The target is a DUF2007 domain-containing protein from Gemmatimonadetes.

Target sequence: MTRSEDMVRVFEAWDESEFLAARLALEADDIPFRVEGEFAPVSWGPTAAAKVLRVPASRHEEARQTLRDALEGGE

Starting minibinder sequence: SPAADAALQAELAALIASLVKIKTQSAKERALKYYSRRQMRAGFPLAKIERWYFEQAEKLRDAGKISDKDYEGSLRLGAKVFADLREEQRLSN

Every structure and outcome described here rests on computed predictions rather than measurements.

Trial 1 makes A17Y and R30H in the starting design, which serves as the template, the best design so far. Predicted binding moves sharply downward. In the template, binder Ala17 on helix 1 grazes target Ser17, while binder Arg30 on helix 2 forms salt bridges with target Asp29 and Asp69. The variant cannot be placed reliably on the target. Histidine is shorter than arginine and mostly uncharged, so lost charge pairing is a plausible cause, although Tyr17 may contribute.

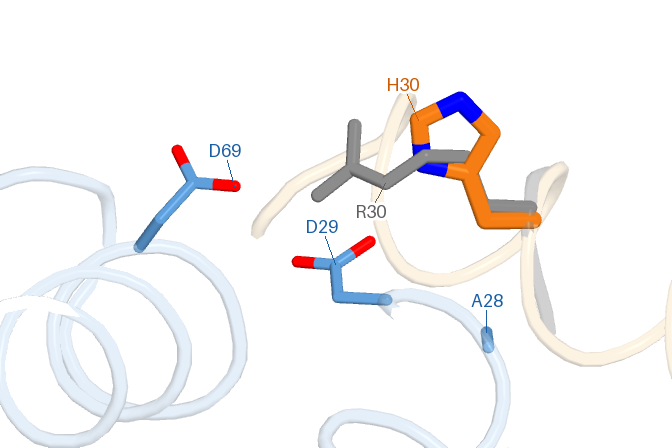
R30H, with the variant laid onto the template's pose, showing the old side chain in gray, the new one in orange, and target Ala28, Asp29 and Asp69 in blue. Dashes in these pictures mark polar contacts in a single prediction; the description keeps to bonds found in a majority of the models.

In trial 2, L15P and K21M produce weaker predicted binding. Binder Met21 still lies against target Ser17 and Glu18, but cannot make the lysine's salt bridge to target Asp15. Binder Pro15 gives up the leucine's contact with target Leu24, and the hydrogen bond from binder Ser18 to the backbone of target Ser17 also disappears. Since proline tends to disrupt helices, either mutation could account for the decline.

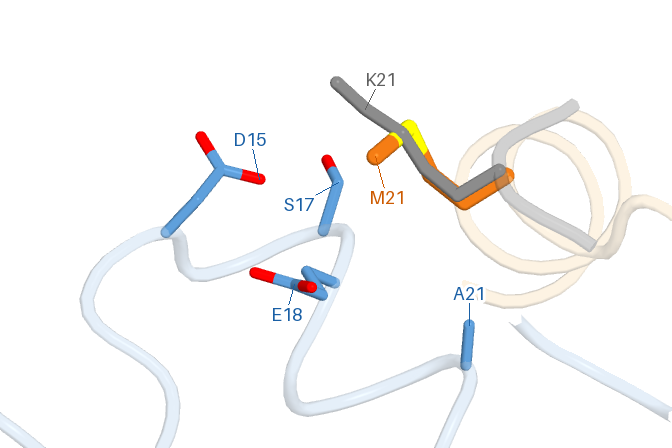
K21M beside target Asp15, Ser17, Glu18 and Ala21.

With I22M and T24F in place in trial 3, the target is predicted to be engaged far less well than by the template. Both positions lie in the loop between binder helices 1 and 2. Ile22 normally rests against target Ala21 and Ala70, and Thr24 hydrogen-bonds to the backbone of target Asp69. No dependable pose emerges, perhaps because methionine is more flexible than isoleucine and phenylalanine replaces a small polar group with a large ring.

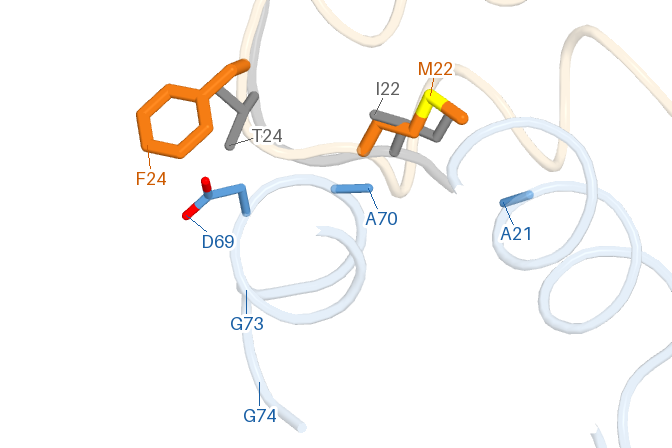
T24F and I22M with target Ala21, Asp69, Ala70, Gly73 and Gly74.

Trial 4 pairs K21F with R30Q, and the direction of predicted binding is steeply downward. The original side chains supply positive charges to target Asp15, Asp29 and Asp69, whereas both replacements are neutral. The variant's position is uncertain, but the result suggests that this acidic surface prefers at least some complementary charge.

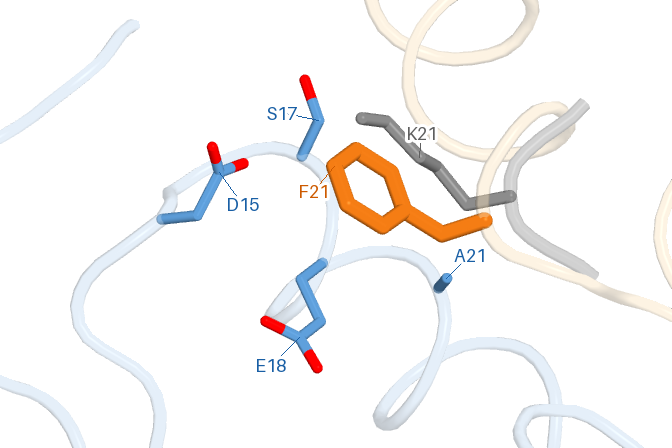
K21F near target Asp15, Ser17, Glu18 and Ala21.

What A31I and Y34W produce in trial 5 is a lower expected affinity. On helix 2 of the template, Ala31 lightly touches target Leu24 and Ala28, and Tyr34 lies across target Leu24, Glu27 and Ala28. Enlarging two side chains a helical turn apart may crowd this patch, though there is no trustworthy pose to confirm it.

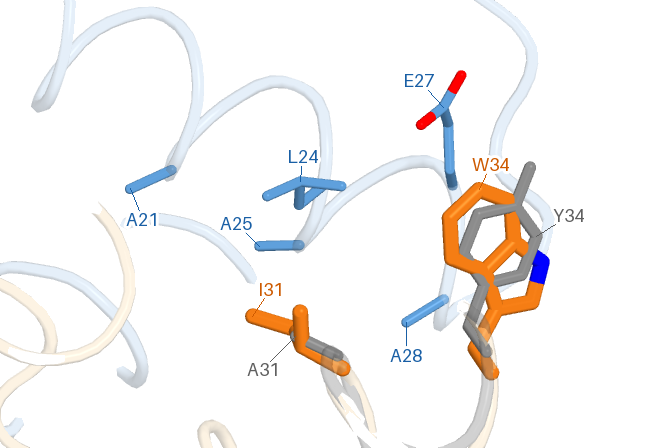
Y34W and A31I with target Ala21, Leu24, Ala25, Glu27 and Ala28.

Carrying T24Q and A27R, the binder of trial 6 is predicted to engage the target much more poorly than the template. Binder Thr24 ordinarily contacts target Asp69, and binder Ala27 sits against target Ala70. Contact between two alanines implies a close approach, which may leave little room for arginine. The variant has no well-defined placement, and the two effects cannot be separated.

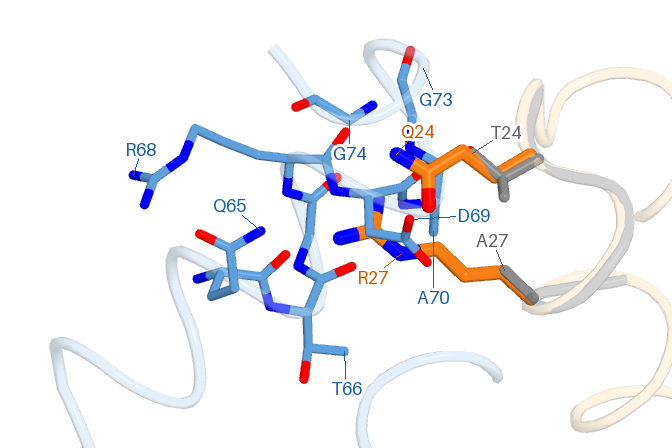
A27R and T24Q, laid onto the template's pose, with target residues including Arg68, Asp69, Ala70 and Leu71.

Trial 7 makes I22Q alone, and computed binding falls steeply. The template's isoleucine lays a branched hydrocarbon against the methyl groups of target Ala21 and Ala70. With glutamine, no convincing complex is found. A single mutation allows the loss to be assigned to position 22, probably because a polar amide is costly to bury against a nonpolar surface.

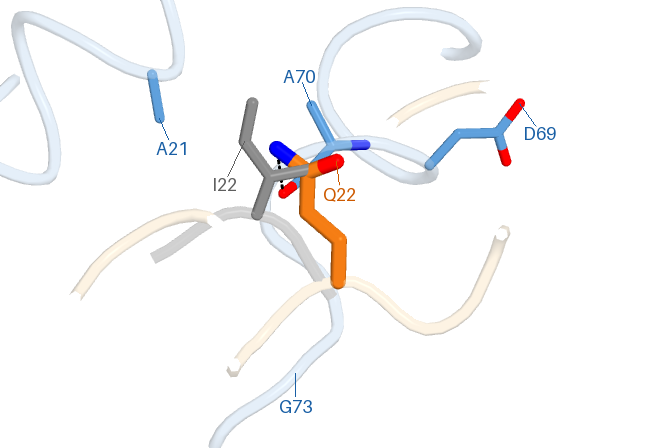
I22Q beside target Ala21, Asp69, Ala70 and Gly73.

In trial 8, A17L and Y35W produce tighter predicted binding, and the variant becomes the template. Binder Leu17 only brushes target Ser17, as the alanine does. On helix 2, Trp35 just reaches target Leu24, whereas the tyrosine has no consistent partner, and binder Leu15 loses its packing with that same target leucine. These modest changes do not clearly explain the gain, so neither mutation can take the credit alone.

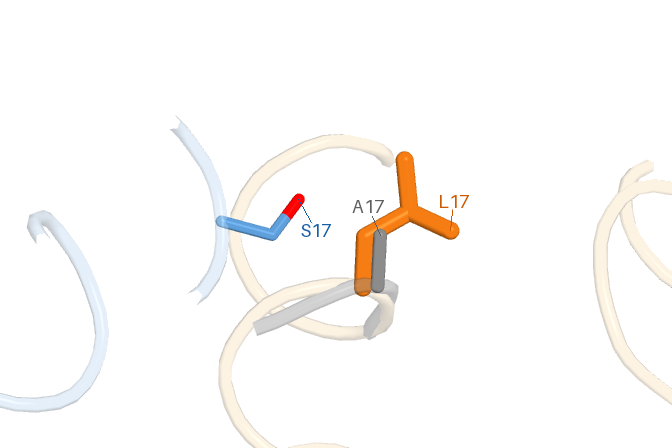
A17L next to target Ser17.

With S18D and Y34L in place in trial 9, modelled engagement is worse than the template's. The binder adopts a different pose. On helix 1, Asp18 keeps the serine's contact with target Leu20, loses target Ala21 and forms a salt bridge with target Arg23. Binder Leu34 meets target Ala25 in place of Leu24, Glu27 and Ala28. A new salt bridge need not improve a design when the surrounding contacts rearrange.

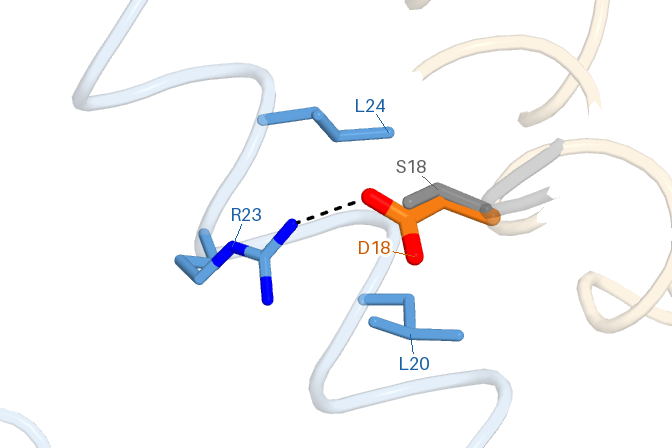
S18D, with the old binder laid onto the new pose, near target Leu20, Arg23 and Leu24.

For S18G and A27G in trial 10, the predicted direction is strongly downward. Binder Gly18 only skims target Leu20, Ala21 and their neighbours, and binder Gly27 no longer holds contact with target Ala70. Target Asp69 also loses its packing with binder Thr24 and its salt bridge with binder Arg30. Glycine both removes contact surface and destabilizes helices, and either effect could operate here.

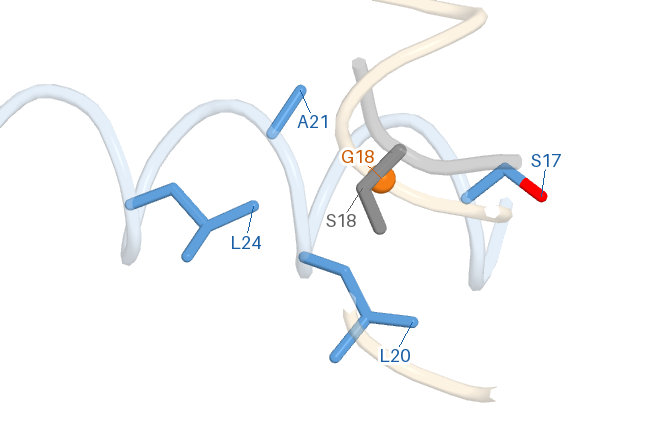
S18G among target Ser17, Leu20, Ala21 and Leu24.

What R30H and Y34K produce in trial 11 is much weaker computed binding. The binder gives up the arginine that pairs with target Asp29 and Asp69, together with the ring that covers target Leu24, Glu27 and Ala28, and its pose is left unresolved. R30H is shared with trial 1, which casts suspicion on it, but it has a companion mutation both times.

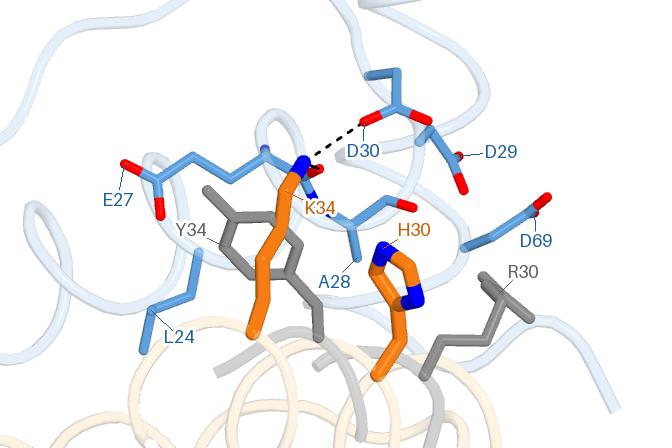
Y34K and R30H with target Leu24, Glu27, Ala28, Asp29, Asp30 and Asp69.

With S18A alone in trial 12, the target is predicted to be engaged better than by the template, and the mutation is carried forward. Binder Ala18 nestles against target Leu20 and Ala21, as the serine does. Target Leu24 regains contact with binder Leu15 while losing it with binder Ala31 and Tyr34. Alanine probably helps because it favors a helix and fits this nonpolar patch without burying a hydroxyl group.

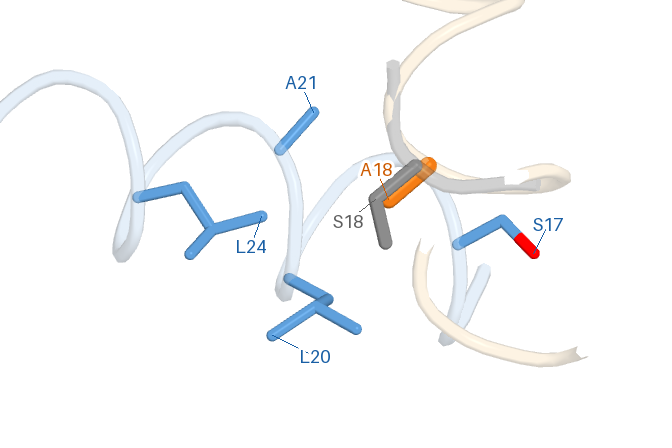
S18A among target Ser17, Leu20, Ala21 and Leu24.

Trial 13 combines A14I and Y34R, and expected binding drops sharply. Binder position 14 trades a slight touch on target Leu20 for packing against target Glu16. Binder Arg34 leaves target Ala28, hydrogen-bonds to the backbone of target Glu27 and pairs with target Asp30. Although binder Ala18 and Arg30 also gain contacts, the salt bridge from binder Lys21 to target Asp15 is lost, as is the packing of binder Thr24 and Ala27 against target Asp69 and Ala70, respectively. The new interactions seem to come at the expense of more valuable ones.

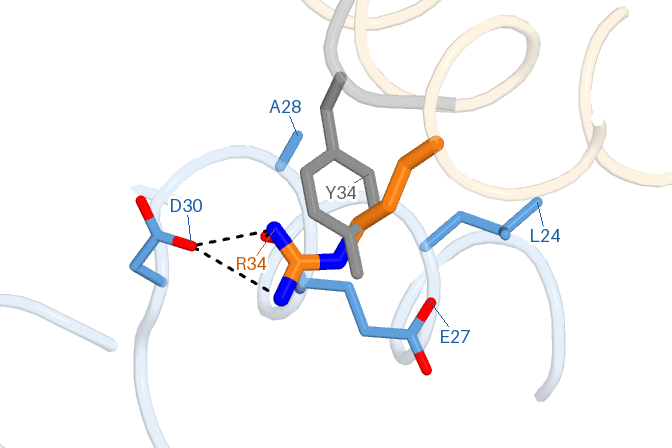
Y34R beside target Leu24, Glu27, Ala28 and Asp30.

In trial 14, Y34K leaves predicted binding essentially unaltered, and the template is kept. Binder Lys34 preserves the contacts with target Glu27 and Ala28 and adds a salt bridge to target Asp30, while binder Arg30 loses its bridge to target Asp69. The aromatic ring thus appears dispensable. This points further toward R30H as the liability in trial 11, although the template has since changed at position 18.

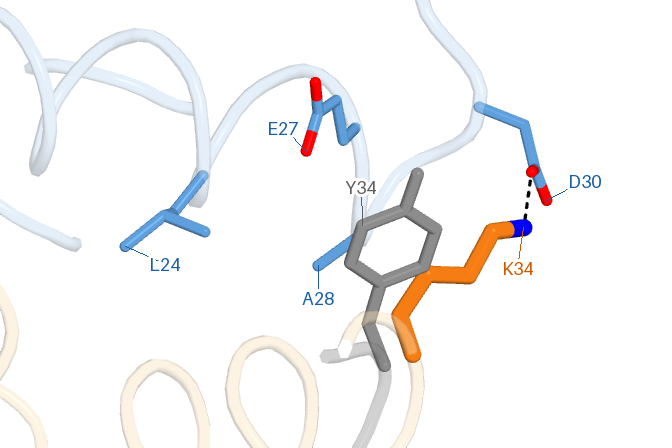
Y34K beside target Leu24, Glu27, Ala28 and Asp30.

With A14S in place in trial 15, the binder is expected to engage the target about as well as the template, and the mutation is not retained. Alanine and serine at this helix 1 position both make only glancing contact with target Leu20, which suggests a peripheral site where a small polar group matters little.

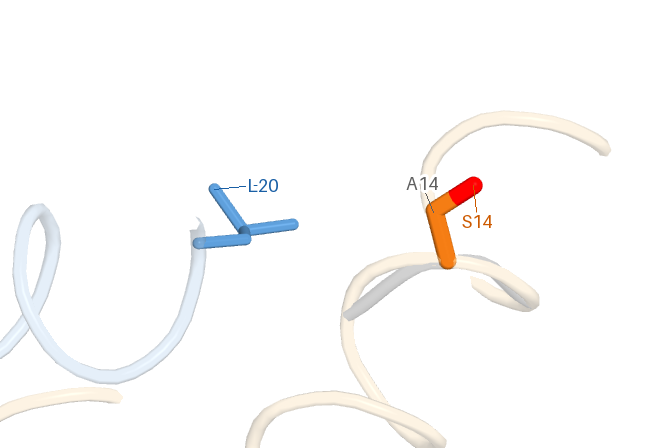
A14S next to target Leu20.

Trial 16 introduces A18V and I22F, sending predicted binding far downward. Binder Phe22 adds target Leu24 and Ala25 to the isoleucine's partners, while binder Val18 keeps target Ala21 but loses Leu20. Some contacts form elsewhere, yet binder Leu15 parts from target Leu24, and binder Lys21 from target Asp15 and Ser17. Extra bulk at either position may push helix 1 out of its preferred seat.

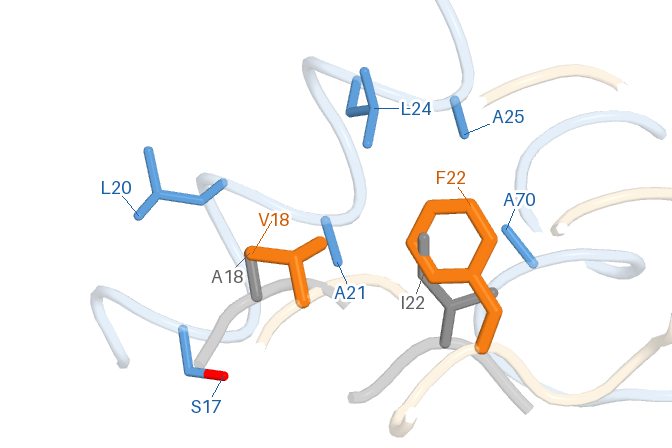
I22F and A18V with target Ser17, Leu20, Ala21, Leu24, Ala25 and Ala70.

What A18Q produces in trial 17 is far weaker predicted binding. Binder Gln18 still contacts target Leu20 and Ala21, and binder Ala31 and Tyr34 regain target Leu24. However, binder Lys21 loses target Glu18, and binder Ile22 loses target Ala21. The cost belongs to position 18 alone, and supports the inference that a long polar side chain fits poorly there.

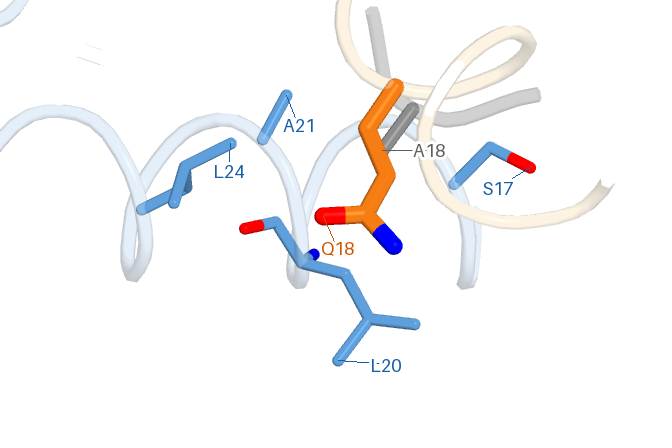
A18Q among target Ser17, Leu20, Ala21 and Leu24.

With L15V and Y34S in trial 18, predicted engagement is better than the template's, and both mutations are carried forward. Binder Val15 only grazes target Leu20 and Leu24, and binder Ser34 keeps target Ala28 but not Glu27. Binder Ala31 now settles against target Leu24, while binder Thr24 loses its packing with target Asp69. Smaller side chains may let the helices seat more comfortably, but the contacts do not establish why the pair helps or which mutation matters.

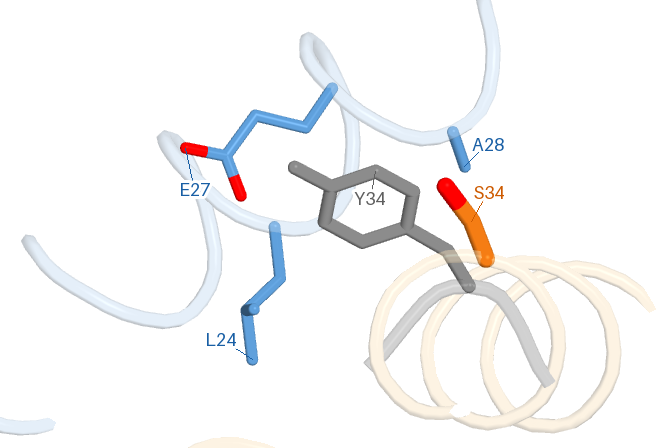
Y34S beside target Leu24, Glu27 and Ala28.

Trial 19 makes I22G and W35L, and the computed direction of binding is steeply downward. In the template, Ile22 rests on target Ala70 and Trp35 on target Leu24, whereas the variant has no reliable bound arrangement. Removing the isoleucine side chain is a likely cause, given trial 7, although shrinking the tryptophan may add to the loss.

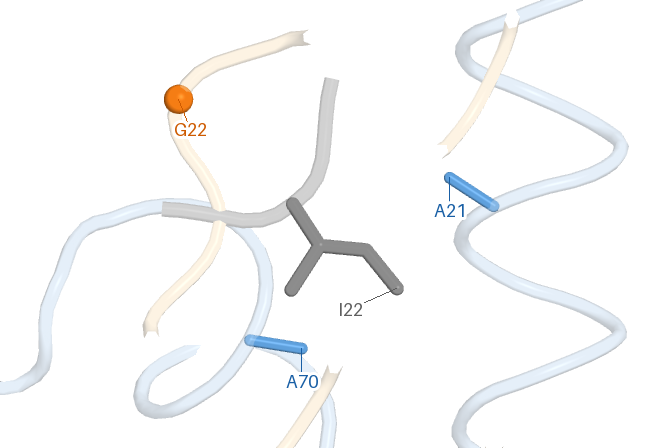
I22G, with the variant laid onto the template's pose, near target Ala21 and Ala70.

The best design of the series is that of trial 18, which carries L15V, A17L, S18A, Y34S and Y35W. It is predicted to bind far better than the starting design, and its interface is modelled with confidence.

Final sequence: SPAADAALQAELAAVILALVKIKTQSAKERALKSWSRRQMRAGFPLAKIERWYFEQAEKLRDAGKISDKDYEGSLRLGAKVFADLREEQRLSN

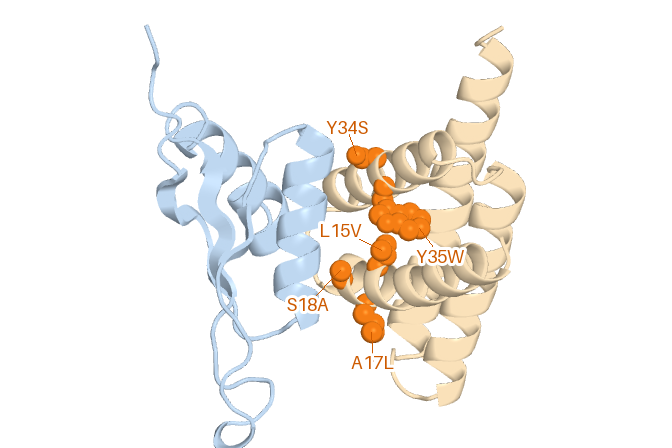
The whole final complex, with the target in pale blue, the binder in pale orange and the side chains that differ from the start as orange spheres.

Against this target, the predictions favor a closely fitted nonpolar center flanked by positive charges. The clearest preferences are for alanine at binder position 18, facing target Leu20 and Ala21, and isoleucine at position 22, facing target Ala70. Small side chains at binder positions 27, 31 and 34 meet target Ala70, Leu24 and Ala28, respectively, although position 34 also tolerates lysine. Binder Trp35 adds hydrophobic contact with target Leu24, but like Val15, Leu17 and Ser34 it is supported only as one of a pair of mutations.

Around this center, binder Lys21 and Arg38 form salt bridges with target Asp15 and Glu27, and loop residues Lys23 and Thr24 hydrogen-bond to the target backbone at Ala70 and Asp69. Binder Arg30 is not among the main final contacts, yet every variant that replaces it fares much worse, always alongside another mutation, so keeping it is prudent. The predictions argue most directly against glutamine at binder position 18 or 22. On the less certain evidence of paired mutations, they also disfavor glycine or proline in the contacting helices, added bulk at positions 18, 22, 24, 27 and 31, and new contacts gained at the cost of the Lys21 salt bridge.